The binder covered a largely helical surface of a globin domain-containing protein from Terriglobia, where leucine and aromatic side chains lay among charged and polar ones. It was an 81-residue minibinder that met this surface with its first and third helices. All structures and outcomes were computed rather than measured, with each gain or loss in binding reflecting how a structure prediction model rated that variant's interface.

Target sequence: MNSTTTLTLSERQKRLVRESFESIGEYSDSVVLLFYGRLFELAPQVRGLFKIEIREQAVKLLDMLKTVVDALDRFEELRPQLAELGRKHAGYNVQPAYYQVLVTALMWAFGQALGLEFTRETRTAWEALLGAISSVMLEGAATLAG

Starting binder sequence: MSIYIQLLKLTLKFFKKELKKASKDIKKEIKKWIKYYKKKLKKAKKEDLSEEEDRKLMKDLIKTFRKNLYQLRKMERREKR

Predicted structure:
Amino acid sequence: MNSTTTLTLSERQKRLVRESFESIGEYSDSVVLLFYGRLFELAPQVRGLFKIEIREQAVKLLDMLKTVVDALDRFEELRPQLAELGRKHAGYNVQPAYYQVLVTALMWAFGQALGLEFTRETRTAWEALLGAISSVMLEGAATLAG
Amino acid sequence: MSIYIQLLKLTLKFFKKELKKASKDIKKEIKKWIKYYKKKLKKAKKEDLSEEEDRKLMKDLIKTFRKNLYQLRKMERREKR
Repeated sequence: MNSTTTLTLSERQKRLVRESFESIGEYSDSVVLLFYGRLFELAPQVRGLFKIEIREQAVKLLDMLKTVVDALDRFEELRPQLAELGRKHAGYNVQPAYYQVLVTALMWAFGQALGLEFTRETRTAWEALLGAISSVMLEGAATLAG
Repeated sequence: MSIYIQLLKLTLKFFKKELKKASKDIKKEIKKWIKYYKKKLKKAKKEDLSEEEDRKLMKDLIKTFRKNLYQLRKMERREKR
């Protein structure tokens, strides 16, 4: 049912995402630390999926987020790239349920790193964005038989 | 490579960057935190941590890091006034 999820953010939500991501960039090392700490607390079983160093994984995550944030007005142009990323993660046995755990951990990390700046409205915008990203990635995983 | 050790290295990287841009009073506090994390890292490198020990130490690290981050932000806000 979520294979056709479309990103719908208001102009205000896009601004909140862009501004908070700029702040996240200033605290990127702390966000990474908090994210992985929370992720492994919530889902210890995913520790085995991280074959490379956490710093290397974090760079890839932050680079993907930057790409998406820079293209909020043209999210559909990123759909093929995100679907391919989802296919690669499925090849590493990343389960669909782990996307929700990842979003939960990331939202917690943003809140801890940004404090009062990470308002409920900002979190809602990020959850919509991350939901769309994970939906597209799962669509890519579903086409792995090709 | 222990995930705890990797997170300790990230913690040190973060505070070393903050140290370079901090005021004299904030630098003093960050130096104390760096000394603490360096000591933890040295101890952890000497031990073969089980996954359970790694997880417990990681949980403690995150709690300490959150506390220090909160203190850092509080000091920074005070200086902006």

Each variant was built on the parent sequence, meaning the best design up to that point, and was compared with it. All changes were made in the binder.

Variant 1 changed R to G at position 73, in the third helix, where the arginine hydrogen-bonded to the backbone of target Q112 and A113. The change was predicted to be harmful and was dropped. Glycine made no lasting contact with the target. The loss of a side chain able to reach that backbone was a likely cause, and glycine's low helix propensity may have added to it.

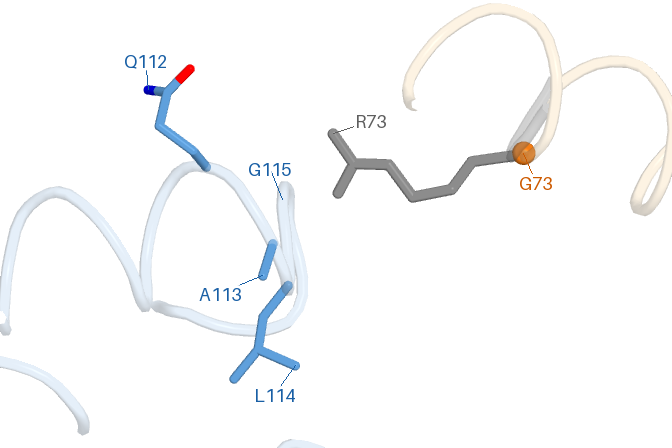
R to G at binder position 73, with the old side chain in gray, the new residue in orange, and target Q112, A113, L114 and G115 in blue. The close-ups each come from a single predicted structure, whose polar contacts are dashed; some don't hold up in repeat predictions, and the text doesn't count them.

Variant 2 changed K to R at position 45, a second-helix site with no persistent target contact. This was predicted to be harmless but brought no gain, so the parent sequence stood. Arginine also stayed clear of the target, as might be expected of a swap that preserved charge away from the interface.

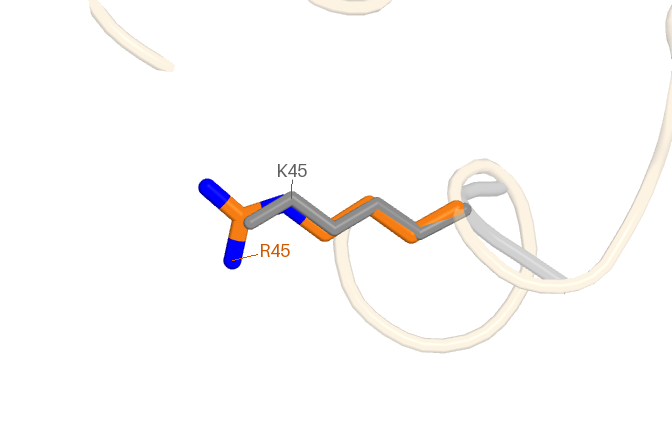
K to R at binder position 45, with no target residue near enough to be drawn.

Variant 3 changed D to E at position 54, where the third-helix aspartate formed a salt bridge with target R47. The prediction was again of a harmless change, and it was not adopted. Glutamate kept the salt bridge, although binder I3 lost its contact with R47. Either length of acidic side chain could apparently reach the flexible arginine.

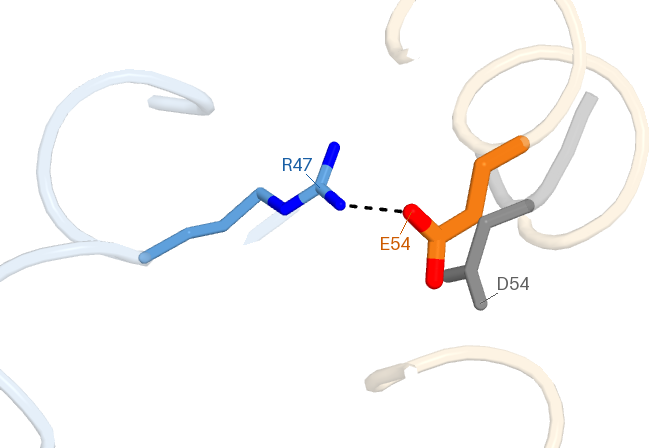
D to E at binder position 54, beside target R47.

Variant 4 combined I to V at position 3 with F to I at position 65. In the first helix, I3 lay against target F40, R47 and I54, while in the third, F65 covered target S30, L33 and L34. Together the changes were predicted to be harmful, and both were discarded. Valine no longer reached target I54, and isoleucine only grazed L34. Neighboring contacts shifted, with binder K13 leaving target D29 for target R55 and binder I62 trading L33 for E41. The smaller side chains probably filled the hydrophobic surface less well, though their separate effects were unknown.

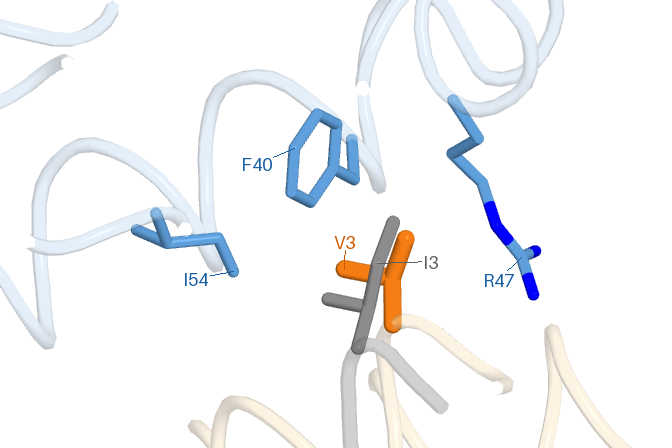
I to V at binder position 3, with target F40, R47 and I54.

Variant 5 changed R to L at position 73, replacing the arginine that bonded to the backbone of target Q112 and A113. Leucine was predicted to be harmful and was not kept. It rested against target Y27, but its side chain could not form hydrogen bonds, and the nonpolar contact apparently did not make up for them.

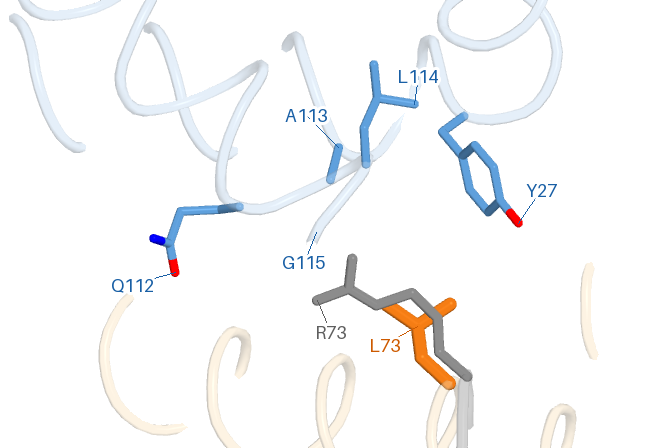
R to L at binder position 73, with target Y27 and the stretch from Q112 to G115.

Variant 6 changed R to Q at position 73, the same partner of the target Q112 and A113 backbone. This change was predicted to be harmless, leaving the parent sequence in place. Glutamine retained the hydrogen bond to A113. Set beside glycine and leucine, it suggested that the site needed a long hydrogen-bond donor more than a positive charge.

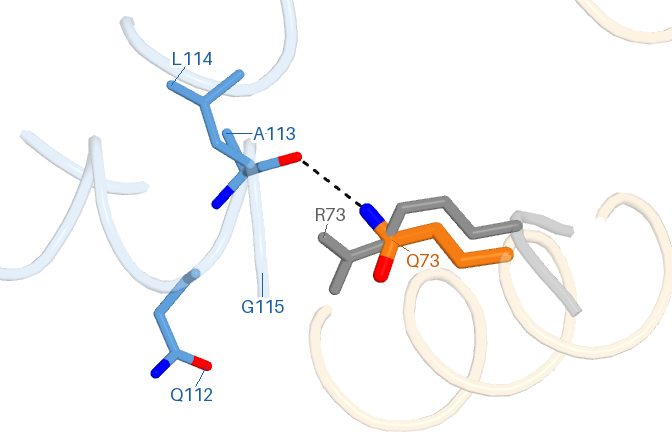
R to Q at binder position 73, next to target Q112, A113, L114 and G115.

Variant 7 changed R to H at position 66, where the third-helix arginine lay along target L34 and W108 and hydrogen-bonded to Q112. A harmful effect was predicted, and the change was set aside. Histidine touched Q112 and still bonded to it, but lost L34 and W108. The polar bond alone thus seemed a poor substitute for contact with this hydrophobic patch.

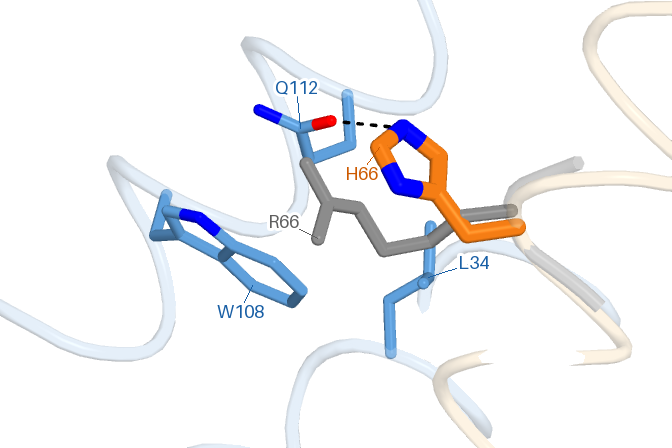
R to H at binder position 66, with target L34, W108 and Q112.

Variant 8 changed L to M at position 7, where the first-helix leucine contacted target L33. Methionine was predicted to be harmless, without improving on the parent sequence. It kept L33 and also reached target Y36, while binder K13 lost its salt bridge with D29 and binder M58 lost contact with F40. A flexible hydrophobic chain appeared to fit, with gains and losses perhaps cancelling.

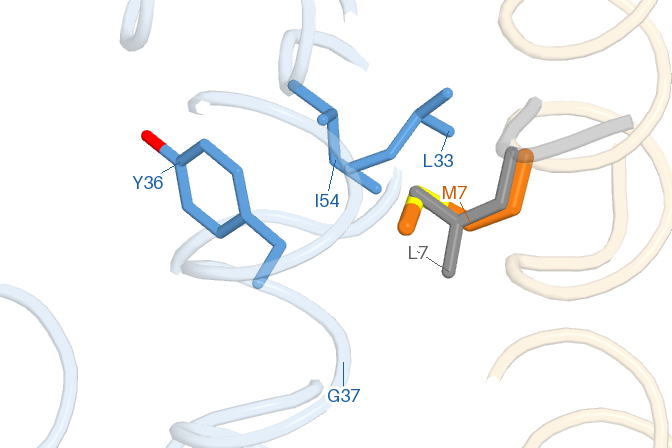
L to M at binder position 7, among target L33, Y36, G37 and I54.

Variant 9 paired T to F at position 11 with R to V at position 73. The first-helix threonine only brushed target L33, and the arginine bonded to the backbone of target Q112 and A113. The pair was predicted to be very harmful and was rejected. The binder could not be placed reliably on the target, so no new contacts could be read. Valine lacked the side-chain donor implicated earlier, and phenylalanine may have crowded the interface, but neither explanation was isolated.

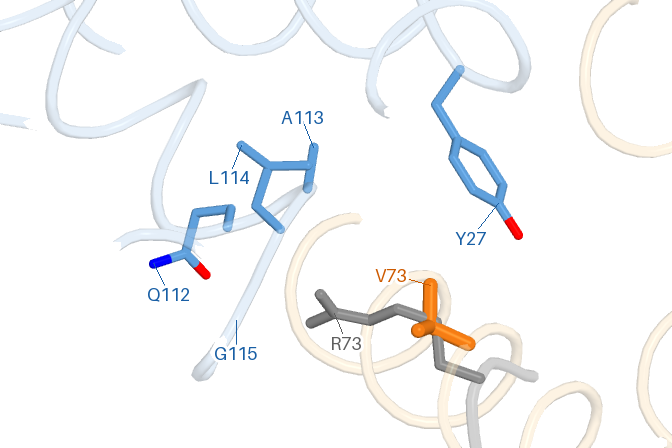
R to V at binder position 73, with target Y27, Q112, A113, L114 and G115.

Variant 10 changed Q to R at position 6 and L to F at position 7. The glutamine lay against target I54 and hydrogen-bonded to its backbone, and the leucine touched target L33. Here the predicted effect was severely harmful, and neither change was retained. The modelled arrangement of the complex was too uncertain to interpret. Larger side chains at adjacent positions may have kept the first helix from seating, although either could have been responsible.

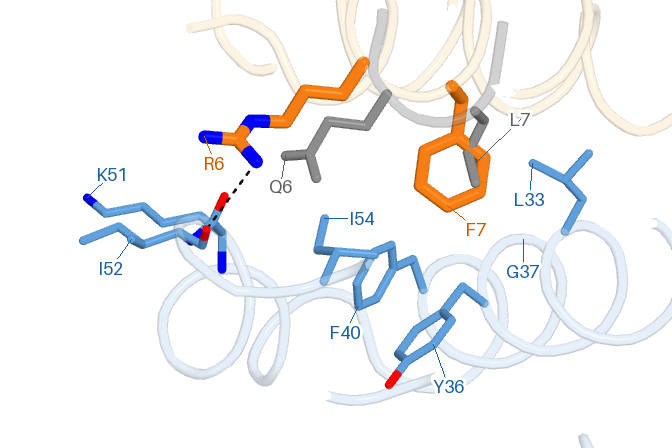
Q to R at binder position 6 and L to F at position 7, with target residues including L33, Y36, F40 and I54.

Variant 11 changed Q to P at position 6, removing the glutamine that touched and bonded to target I54. Proline was predicted to be harmful, so glutamine stayed. The hydrogen bond vanished and contact with I54 became marginal, although binder L10 gained a contact with target V32. Proline cannot donate a hydrogen bond and tends to distort helices, and both properties may have mattered.

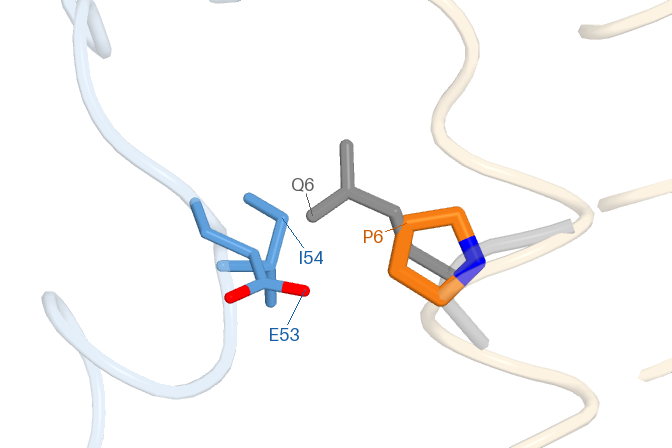
Q to P at binder position 6, beside target E53 and I54.

Variant 12 combined L to V at position 7 with K to F at position 13. The leucine contacted target L33, and the first-helix lysine lay against target D29 in a salt bridge. The combination was predicted to be harmful and went no further. Valine still touched L33, now joined by binder T11, while phenylalanine left D29 for target R55. A shorter chain at position 7 or an aromatic ring near the acidic D29 could have been the cause. The lost salt bridge alone was a weak explanation, since variant 8 had also lost it.

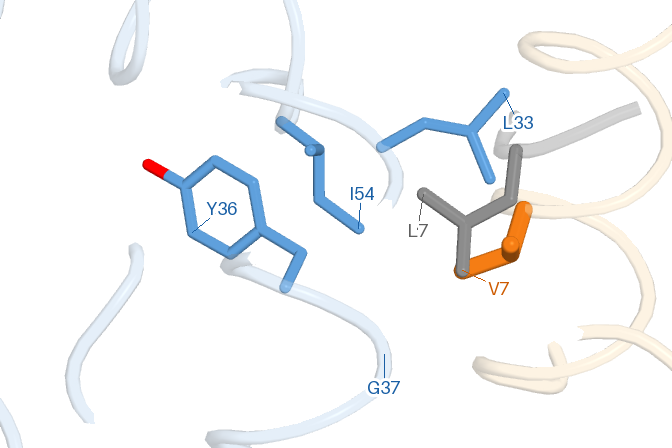
L to V at binder position 7, with target L33, Y36, G37 and I54.

Variant 13 changed R to Q at position 55, where the third-helix arginine made only glancing contact with target P44 and R47. This change was predicted to be helpful, and the variant became the parent sequence. Glutamine settled against P44 and hydrogen-bonded to both R47 and the backbone of target F40. Its neutral amide can donate and accept hydrogen bonds, and it probably also relieved repulsion between the binder's arginine and target R47.

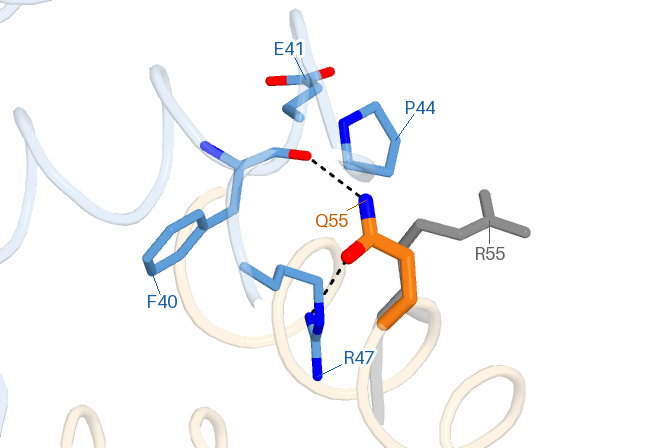
R to Q at binder position 55, with target F40, E41, P44 and R47.

Variant 14 changed K to S at position 13 and E to Q at position 18, both in the first helix. The lysine formed a salt bridge with target D29, and the glutamate just reached target Y27. The pair was predicted to be helpful, and both changes joined Q55 in the parent sequence. Serine hydrogen-bonded to D29, whereas Q18 had no sustained target contact. Binder L10 gained contact with target R55, and binder M58 with target G37. A small polar residue may have let the helices sit closer, or removing a negative charge may have suited this acidic edge of the target, but the credit could not be divided.

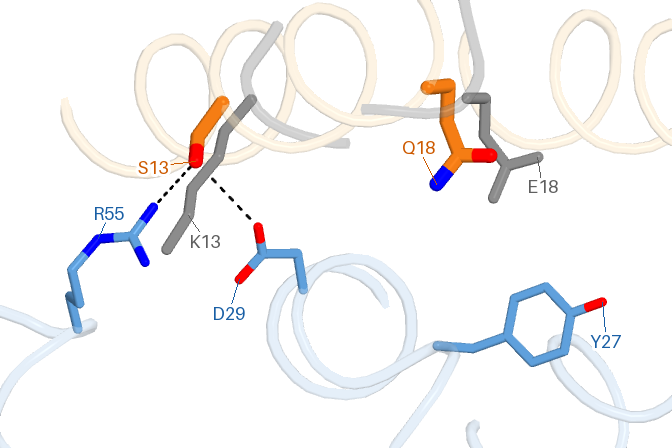
K to S at binder position 13 and E to Q at position 18, with target Y27, D29 and R55.

Variant 15 paired L to A at position 10 with R to K at position 66. The first-helix leucine touched target R55, and the arginine lay against target L34, W108 and Q112, hydrogen-bonding to Q112. A strongly harmful effect was predicted, and the parent sequence was retained. Alanine touched L33 instead, and lysine kept only W108. Binder Q55 also lost contact with target P44, and binder M58 with G37 and E41. These scattered losses suggested a looser fit along the third helix, for which neither change could be singled out.

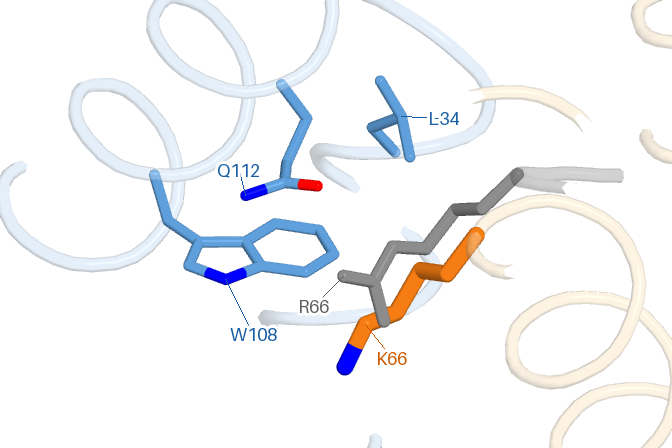
R to K at binder position 66, with target L34, W108 and Q112.

Variant 16 changed L to N at position 69, where the third-helix leucine skimmed target S30 and Q112. Asparagine was predicted to be harmless, with no advantage to carry forward. It made no stable target contact, and binder R73 lost its bond to the Q112 backbone. As with glutamine at position 73, that particular bond appeared dispensable.

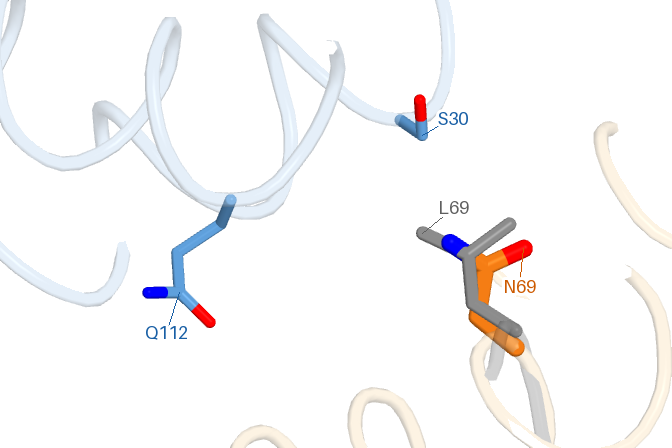
L to N at binder position 69, near target S30 and Q112.

Variant 17 changed R to V at position 66, replacing the arginine that touched target L34, W108 and Q112 and bonded to Q112. The change was predicted to be helpful and entered the parent sequence. Valine contacted only W108, but binder I62 now reached that tryptophan too. Binder L7 gained target I54, while binder L10 lost target R55. A compact nonpolar side chain probably allowed a snugger fit around W108. Histidine had missed that ring, and lysine had touched it in a poorly rated pair, so the nature of the contact seemed to matter as well as its presence.

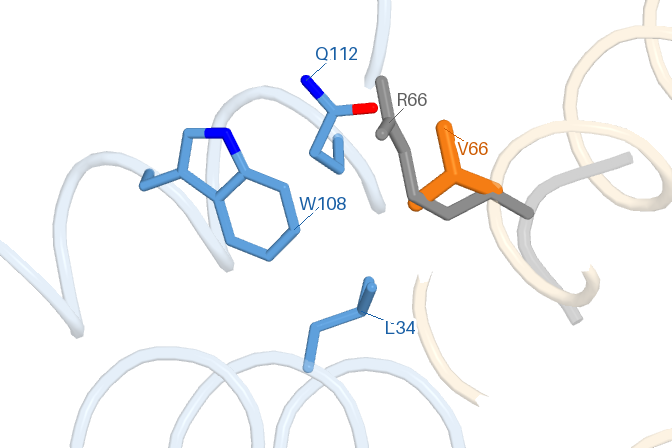
R to V at binder position 66, with target L34, W108 and Q112.

Variant 18 changed L to A at position 7 and F to L at position 14. The leucine contacted target L33 and I54, and the first-helix phenylalanine lay over target S30. These changes were predicted to be harmful and were dropped. Alanine scarcely reached either partner, while L14 touched D29 and S30. Binder I3 lost target I54, and the hydrogen bonds from binder S13 to D29 and from binder Q55 to the F40 backbone disappeared. Reduced hydrophobic bulk on the first helix was a plausible cause, though the changes were not tested apart.

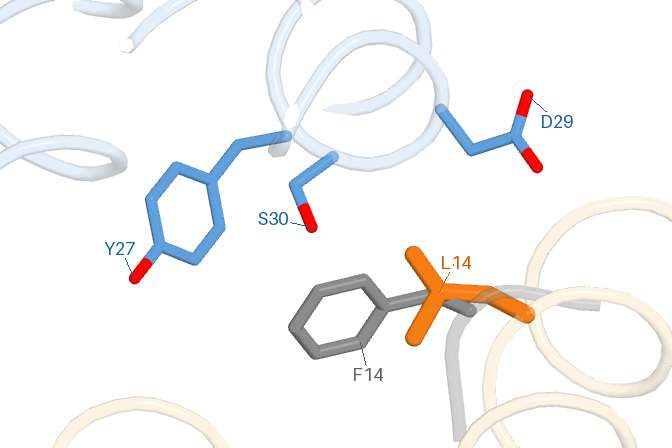
F to L at binder position 14, with target Y27, D29 and S30.

Variant 19 combined L to I at position 7 with K to E at position 17. The leucine touched target L33 and I54, and the first-helix lysine formed a salt bridge with target D29. The prediction was of a highly harmful pair, and it was not adopted. Isoleucine kept both contacts, but glutamate made none that persisted. Binder S13 lost its bond to D29, binder L10 lost L33 and binder M58 lost F40. Repulsion between E17 and target D29 was a likely cause, although a contribution from isoleucine's different branching could not be excluded.

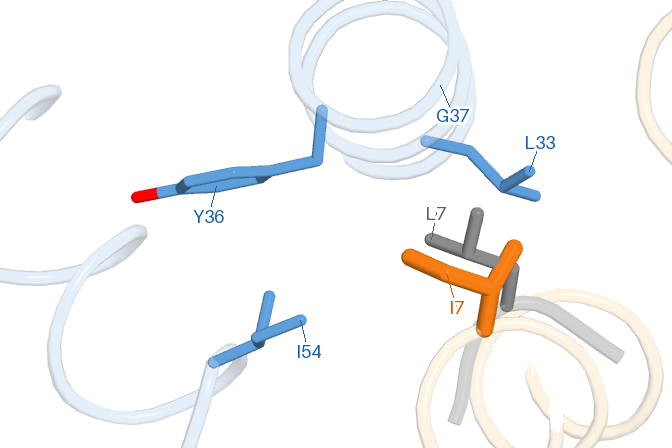
L to I at binder position 7, among target L33, Y36, G37 and I54.

The best design overall was variant 17, which carried K to S at position 13, E to Q at position 18, R to Q at position 55 and R to V at position 66. It was predicted to bind far better than the starting design, and its interface was modelled with confidence.

Final binder sequence: MSIYIQLLKLTLSFFKKQLKKASKDIKKEIKKWIKYYKKKLKKAKKEDLSEEEDQKLMKDLIKTFVKNLYQLRKMERREKR

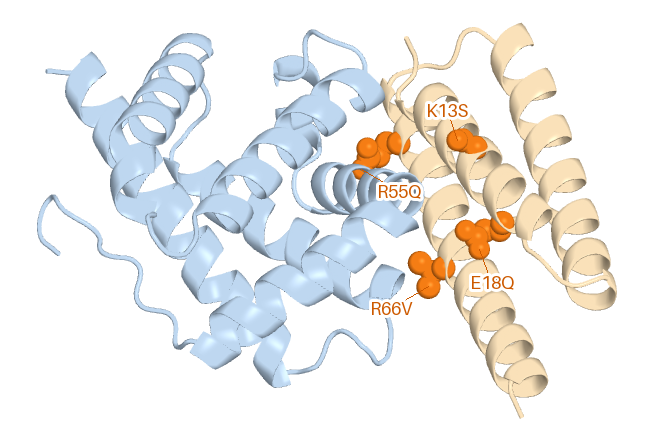
The final complex, with the target in pale blue, the binder in pale orange and the side chains that differ from the start as orange spheres.

Taken together, the predictions favored a hydrophobic center. Binder L7, L10, I62 and F65 gathered around target L33, I3 and M58 covered target F40, and F14 lay over target S30. Target W108 was best served by a compact nonpolar residue, valine, at position 66, alongside I62. Position 7 accepted leucine or methionine.

Around that center, the predictions favored polar side chains matched to their partners. Near target R47 these were a neutral glutamine at binder position 55 and an acid at position 54, with binder E51 adding a salt bridge and K59 lying against target E41. Target D29 was met by lysine at position 17 and serine at position 13, the serine having arrived together with Q18. The target backbone was engaged at I54 by glutamine at position 6, and at A113 by arginine or glutamine at position 73.

The predictions disfavored proline at position 6, histidine at position 66, residues without a side-chain donor at position 73, and arginine at position 55, facing target R47. Evidence from paired changes, and therefore less certain, also weighed against shrinking the hydrophobic residues at positions 3, 7, 10, 14 and 65, adding bulk at positions 6, 7, 11 and 13, and placing an acid opposite target D29.